Student: The target is a BrnT family toxin, with this sequence: MELVFEWDPEKERENIEKHGVDFEAAERIFFDYCRMERYDDDSSEDEDRWQTMGEFDDVLFVVFTERGNAIRIISARIAEPFERRIYYGNSETHGWQRVNP

The starting binder is a nanobody: QVQLQESGGGLVQPGGSLRLSCTASESLLGIVYVGWYRQISGKERELVARIRITKGTADYSDSVKGRFTITRDNTKNTVYLQMNSLKRGDTAVYYCNAVMRFRRGDLEIWGQGTQVTVSS

This is the structural model for those sequences.
């Protein structure tokens, strides 16, 4: 099944200003075989939000939600050093799970 | 992969107190709920108390409200159940349970259980 992506262009513009990352780059990490995901309990209210990390040039940290069959990208940034260590590590996930274990 | 280690069970007289501990093998931040269930002999496992890790809000069964308190210490990856004013009807095996949420569905993780016996 092909992945479908969507986002608010105004949110993307704000994200580029704040983080220097566009949502097309964020979209690319969803095809990283080594991608990992975690539930974003803090940001989840009426709908579930998810955190994901994957590599496209750098390791990116992306927040998204599901809307029907689409992945809606909410924010994206370069992973912090601690998060990058989790992405490259094996044993300590801090709630992170590989999409392809 | 997350494992739960329970401790603190034992024998206590009616009116007494015990504190159960549940320690996770990794950070609680990836866990949505940690809770305590109990299985009274001859009955199905029932919820006693649970806490939402990020928000700190707790739910209790009616049978324990006002007597039991669930708290968390994220620095120790541990959730506590303080059990006060224990009654003979509280005798059970108490199991720690953690809920992790994934897009494919929730994963429940269970501890091995710890016996609490309320008897004079």
């Amino acid at each position: 099944m092909e992945l479908v992506f969507e986002w608010d262009p105004e949110k993307e513009r704000e994200n580029i200003e704040k983080h220097g990352v566009d949502f097309e780059a964020a979209e690319r990490i969803f095809f990283d075989y080594c991608r990992m995901e975690r539930y974003d309990d803090d940001s989840s209210e009426d709908e579930d939000r998810w955190q994901t990390m994957g590599e496209f040039d750098d390791v990116l940290f992306v927040v998204f939600t599901e809307r029907g069959n689409a992945i809606r990208i909410i924010s994206a940034r370069i992973a912090e050093p601690f998060e990058r260590r989790i992405y490259y590590g094996n044993s300590e996930t801090h709630g992170w799970q590989r999409v392809n274990p | 992969q997350v494992q739960l280690q329970e401790s603190g069970g034992g024998l206590v007289q009616p009116g007494g107190s015990l504190r159960l501990s549940c320690t996770a093998s990794e950070s609680l931040l990836g866990i949505v709920y940690v809770g305590w269930y109990r299985q009274i002999s001859g009955k199905e496992r029932e919820l006693v108390a649970r806490i939402r890790i990020t928000k700190g809000t707790a739910d209790y069964s009616d049978s324990v409200k006002g007597r039991f308190t669930i708290t968390r210490d994220n620095t120790k990856n541990t959730v506590y159940l303080q059990m006060n004013s224990l009654k003979r009807g509280d005798t059970a095996v108490y199991y720690c349970n953690a809920v992790m949420r994934f897009r494919r569905g929730d994963l429940e993780i269970w501890g091995q259980g710890t016996q609490v016996t309320v008897s004079s």

Tutor: All the structures and binding outcomes here are predictions, with no measured affinities behind them.

Student: Numbering each chain sequentially, what do the binder edits T54->S and F102->L do?

Tutor: The modelled interaction gets stronger, and this variant becomes the parent for further edits. In CDR2, serine keeps threonine's hydroxyl, and the residue still hydrogen bonds to target D41 and rests against D41 and D42. In CDR3, leucine takes over phenylalanine's contact with target Q97. Binder L29 also gains a contact with target R38. The smaller side chains may let the loops settle better, but neither edit can be credited alone.

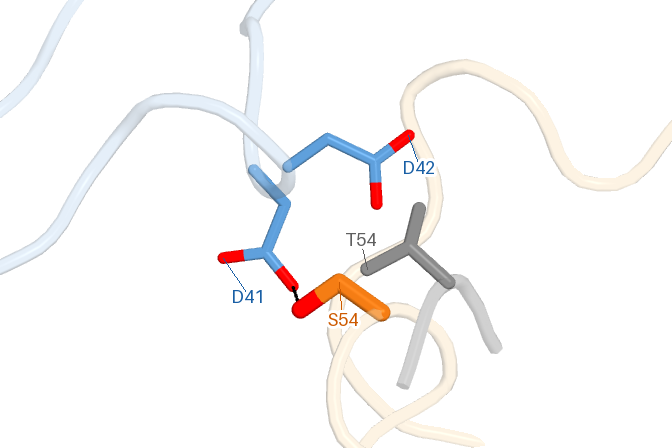
T54->S beside target D41 and D42, with the old side chain gray, the new one orange and target residues blue. These views use one predicted model apiece and draw its polar contacts as dashes; some don't hold up in repeat predictions, and the text doesn't count them.

Student: What about E26->L and I31->F in CDR1?

Tutor: They weaken the modelled interaction, so the parent stays. Glutamate 26 grazes target T93, H94 and G95, whereas leucine only brushes E92. Position 31 has no lasting contact either way. Binder L29 loses target R38 and binder R101 loses target W50, so the cost may be indirect.

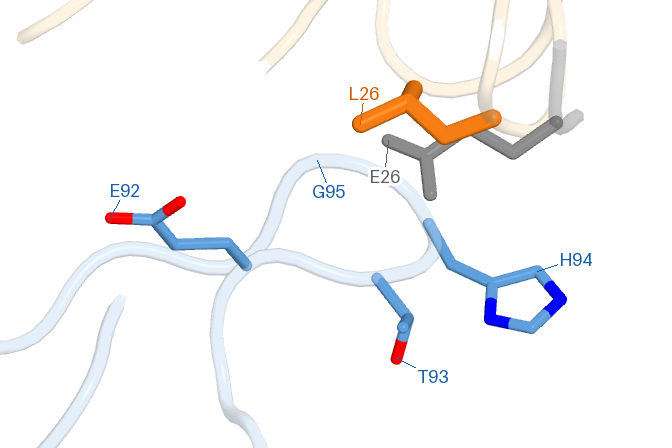
E26->L near target E92, T93, H94 and G95.

Student: And R52->F with S54->P?

Tutor: The modelled interaction gets far weaker. In the parent, both CDR2 residues hold target D41, R52 through a salt bridge and S54 through a hydrogen bond. The variant cannot be placed reliably, so its contacts are unknown, but neither new side chain can donate a hydrogen bond to a carboxylate, which plausibly matters.

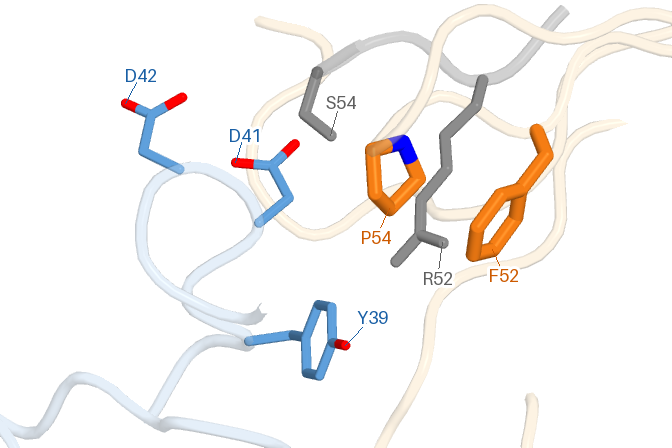
S54->P and R52->F with target Y39, D41 and D42.

Student: How do R101->V and R103->Y fare in CDR3?

Tutor: The modelled interaction is essentially unchanged, and the parent is kept. Valine 101 still lies against target Y39, and its backbone hydrogen bonds to W50. Arginine 103 forms salt bridges with target E37 and E66 and lies along W50 and F64. Tyrosine keeps those aromatic neighbours, reaches I71, and hydrogen bonds to E66 and, through its backbone, E37. These contacts may offset the lost salt bridges.

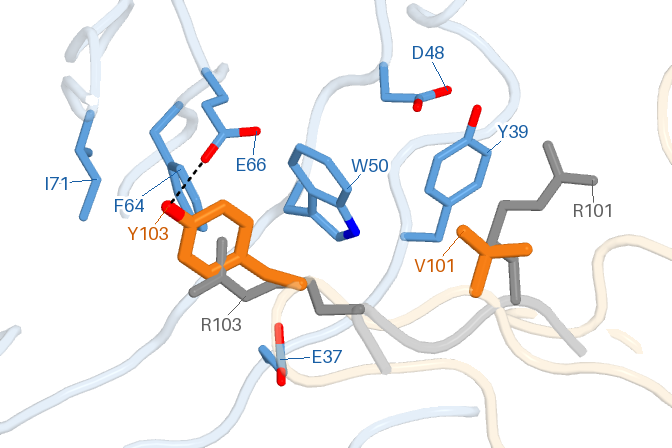
R103->Y and R101->V among target E37, Y39, W50, F64, E66 and I71.

Student: What happens with L29->G and M100->Q?

Tutor: This pair strengthens the modelled interaction and is carried forward. Methionine 100 only skims target G95 and Q97, while glutamine, with its polar amide, hydrogen bonds to the G95 backbone. Glycine 29 gives up leucine's packing against target R38 and H94, but binder E26 now sits against H94 and binder S27 hydrogen bonds to it. A more flexible CDR1, the glutamine or both could explain the gain, despite some lost CDR3 packing.

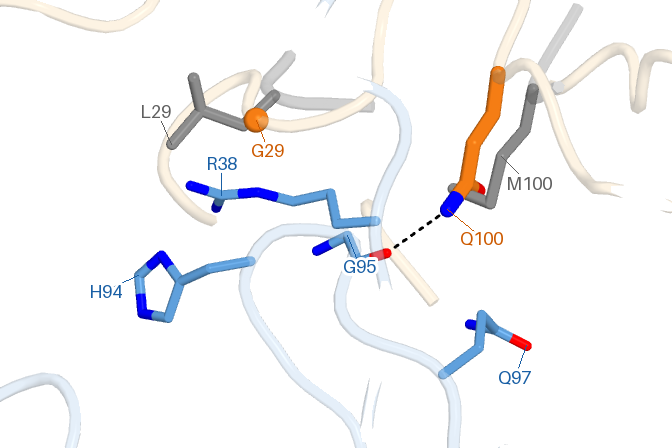
L29->G and M100->Q near target R38, H94, G95 and Q97.

Student: What do S54->N and L102->R give?

Tutor: A much weaker modelled interaction. Asparagine 54 hydrogen bonds to target D42 in place of D41, while arginine 102 still contacts target Q97. Binder V32 also loses target D41, and the recently gained contacts from binder E26 and S27 to target H94 disappear. Loosening both sites is a likely cause.

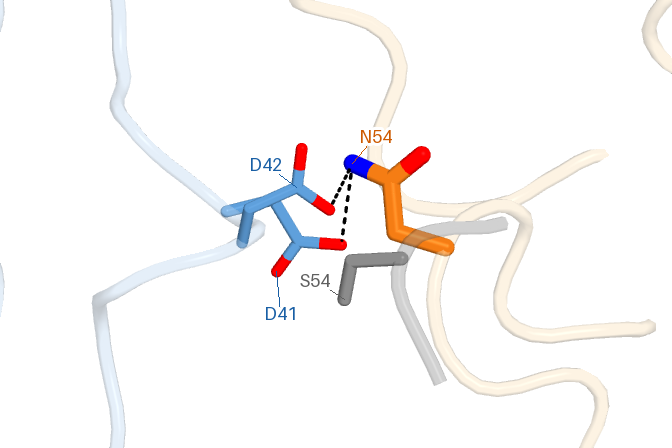
S54->N beside target D41 and D42.

Student: And G29->A together with Q100->R?

Tutor: The modelled interaction weakens sharply. Alanine 29 makes only glancing contacts, like glycine, and arginine 100 lacks glutamine's hydrogen bond to target G95. Binder E26 and S27 again lose contacts with target H94. This fits a preference for the parent's pair, without showing which member matters more.

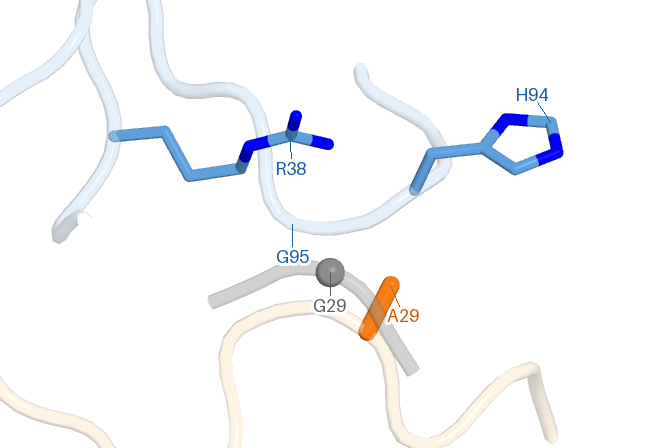
G29->A near target R38, H94 and G95.

Student: What about R52->Y and R103->S?

Tutor: Here the modelled interaction is far weaker, and no dependable binding arrangement emerges. The edits remove the arginines that pair with target D41 at one site and E37 and E66 at another. Serine is also probably too short to cover target W50 as arginine or tyrosine does.

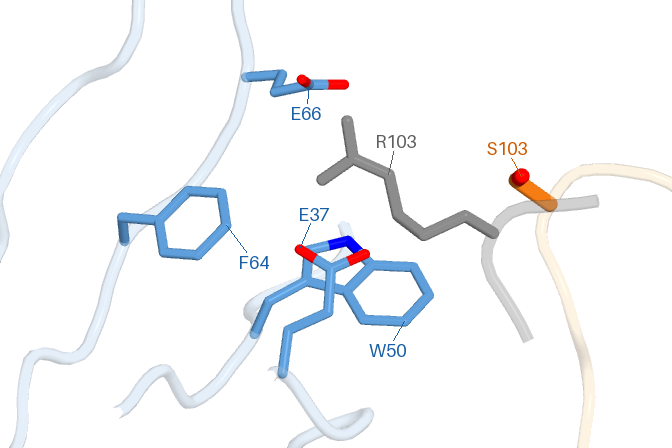
R103->S laid onto the parent's pose, with target E37, W50, F64 and E66.

Student: How does the variant with L28->I and L102->R do?

Tutor: Its modelled interaction is weaker. Isoleucine 28 brushes target H94, where leucine has no steady contact, and arginine 102 adds a hydrogen bond to target Q97. Those local changes don't explain the result. Losses elsewhere might: binder E26 and S27 give up contacts with target H94, as in the other variant carrying L102->R.

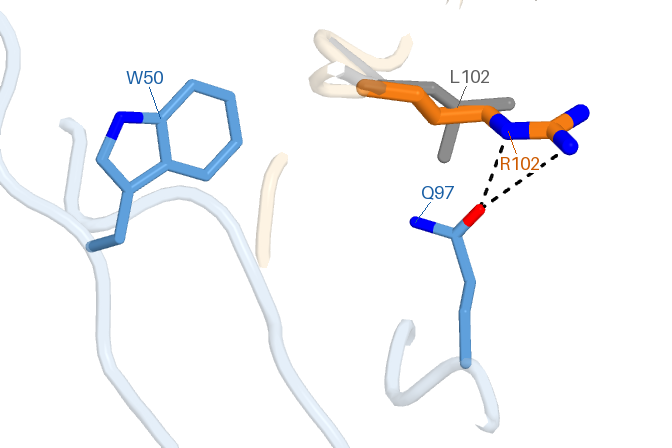
L102->R with target W50 and Q97.

Student: What follows from G30->S and R103->W?

Tutor: The modelled interaction becomes much weaker, and the binder's placement is uncertain. Tryptophan cannot make arginine's salt bridges to target E37 and E66. Glycine 30 lies close to target R38 and Y39, where a side chain might crowd the interface or reshape CDR1. Since tyrosine appears tolerated at 103, lost charge may not be the whole explanation.

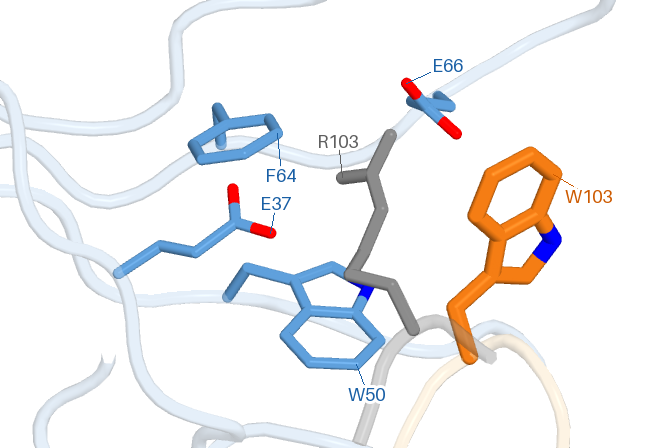
R103->W laid onto the parent's pose, with target E37, W50, F64 and E66.

Student: And G29->D with K55->P?

Tutor: The modelled interaction gets weaker. Aspartate 29 hydrogen bonds to target H94 and rests against it, which glycine hardly does. In CDR2, however, proline loses lysine's hydrogen bond to the target D42 backbone, and neighbouring binder S54 lets go of target D41. Proline's constrained backbone may distort that loop enough to outweigh the new contact.

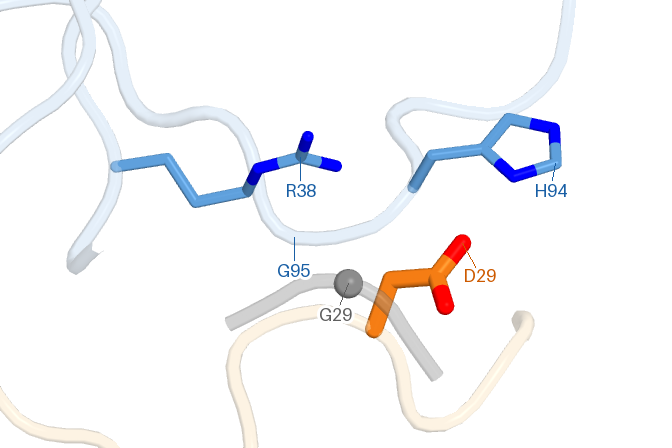
G29->D near target R38, H94 and G95.

Student: What do G30->Q and R103->E do?

Tutor: They leave the modelled interaction far weaker, with no trustworthy structure to inspect. Glutamate puts a negative charge where arginine pairs with target E37 and E66, so repulsion is a reasonable inference. Replacing binder G30 may contribute too.

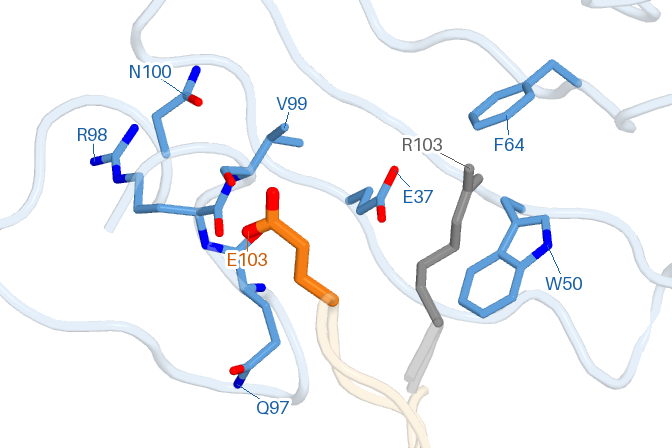
R103->E laid onto the parent's pose, with target residues including E37, W50, F64 and Q97.

Student: How about R52->N and S54->K?

Tutor: The modelled interaction weakens greatly. Asparagine 52 has no stable target contact, so the salt bridge to D41 is gone. Lysine 54 hydrogen bonds to the backbone of target D41 and S44, and binder V32 loses target Y39 and D41. A positive charge at 54 apparently cannot stand in for the arginine and serine together.

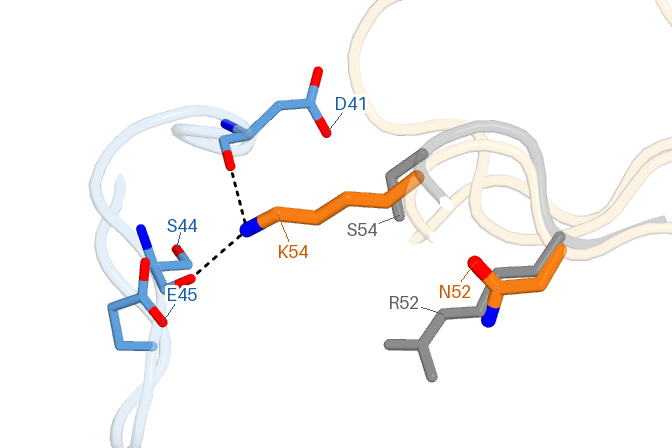
S54->K and R52->N with target D41, S44 and E45, the parent laid onto the variant's pose.

Student: What happens with E26->W and R104->K?

Tutor: The modelled interaction gets stronger, making this the new parent. Tryptophan 26 lies against target T93 and H94, as glutamate does, but without the hydrogen bond to the H94 backbone. Its broad ring may cover that loop better. Position 104 in CDR3 has no persistent target contact with either residue, so tryptophan is the likelier cause, though no variant isolates it.

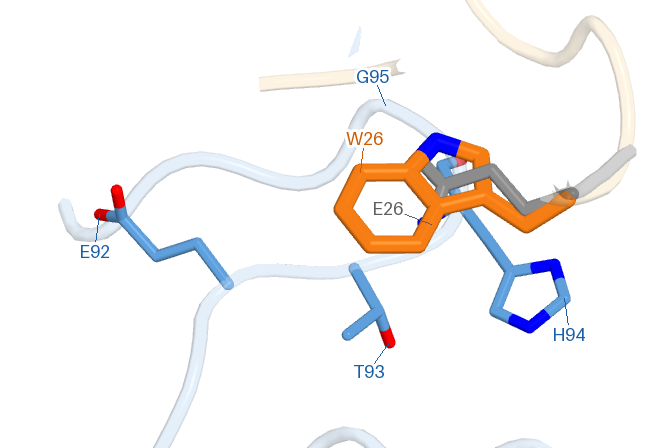
E26->W beside target E92, T93, H94 and G95.

Student: And W26->Y with G30->R?

Tutor: The result is a far weaker modelled interaction, without a reliable pose. Tyrosine offers target T93 and H94 a smaller ring, and arginine 30 brings bulk and positive charge near target R38. Serine, glutamine and arginine at 30 all accompany large losses, suggesting that glycine itself matters, although each comes with another edit.

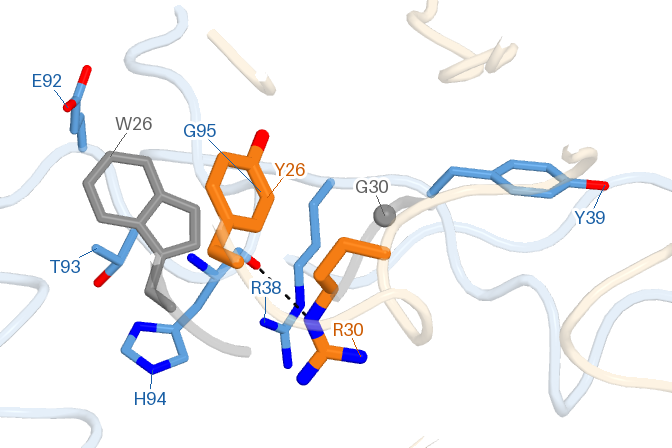
G30->R and W26->Y with target R38, Y39 and the loop from E92 to G95.

Student: What about W26->E and Q100->M?

Tutor: Restoring these starting residues makes the modelled interaction much weaker. Glutamate regains the hydrogen bond to the target H94 backbone but loses tryptophan's packing against T93 and H94. In this parent, glutamine 100 only skims target G95 and Q97, as methionine does, so the contacts reveal no cost there. Lost packing at 26 is the visible suspect.

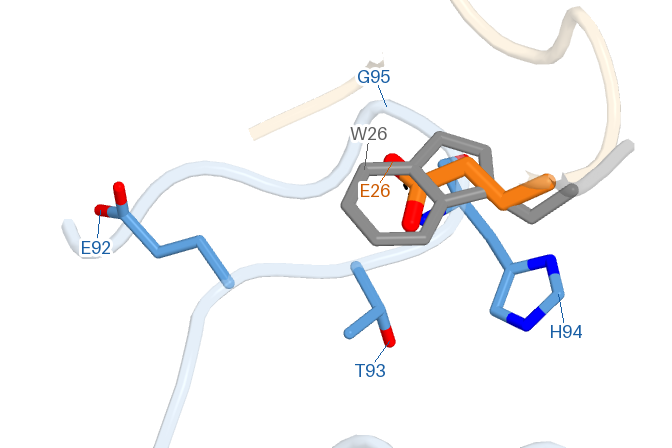
W26->E beside target E92, T93, H94 and G95.

Student: Which design comes out best overall?

Tutor: The current parent, carrying E26->W, L29->G, T54->S, M100->Q, F102->L and R104->K. Its modelled interaction is far stronger than the starting binder's, and its interface is predicted with moderate confidence. Its sequence is: QVQLQESGGGLVQPGGSLRLSCTASWSLGGIVYVGWYRQISGKERELVARIRISKGTADYSDSVKGRFTITRDNTKNTVYLQMNSLKRGDTAVYYCNAVQRLRKGDLEIWGQGTQVTVSS

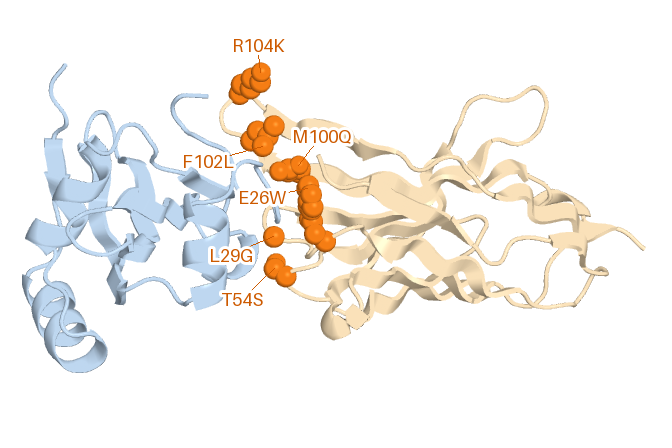
The final complex, with the target pale blue, the binder pale orange and side chains that differ from the start as orange spheres.

Student: So what does this target want from a binder?

Tutor: The predictions favor positive charges and hydrogen bond donors facing its acidic patches. In CDR2, that means R52 and a small hydroxyl residue, S54, at target D41, with K55 reaching target E45 and the D42 backbone. In CDR3, R103 pairs with target E37 and E66 while lying against W50. Tyrosine, which also combines packing with hydrogen bonding, appears tolerated there alongside V101.

Around these charges, they favor packing: binder V32 and R101 against target Y39, binder L102 against target Q97, and a large aromatic residue, binder W26, against target T93 and H94, with binder S27 hydrogen bonding to that histidine. Glycines at binder 29 and 30 and glutamine at 100 belong to the favored combination.

They disfavor replacing binder R52 or G30, proline at 54 or 55, longer side chains at 54, arginine at 100 or 102, and serine, tryptophan or glutamate at 103. Because the edits all come in pairs, each preference at a single position remains an inference.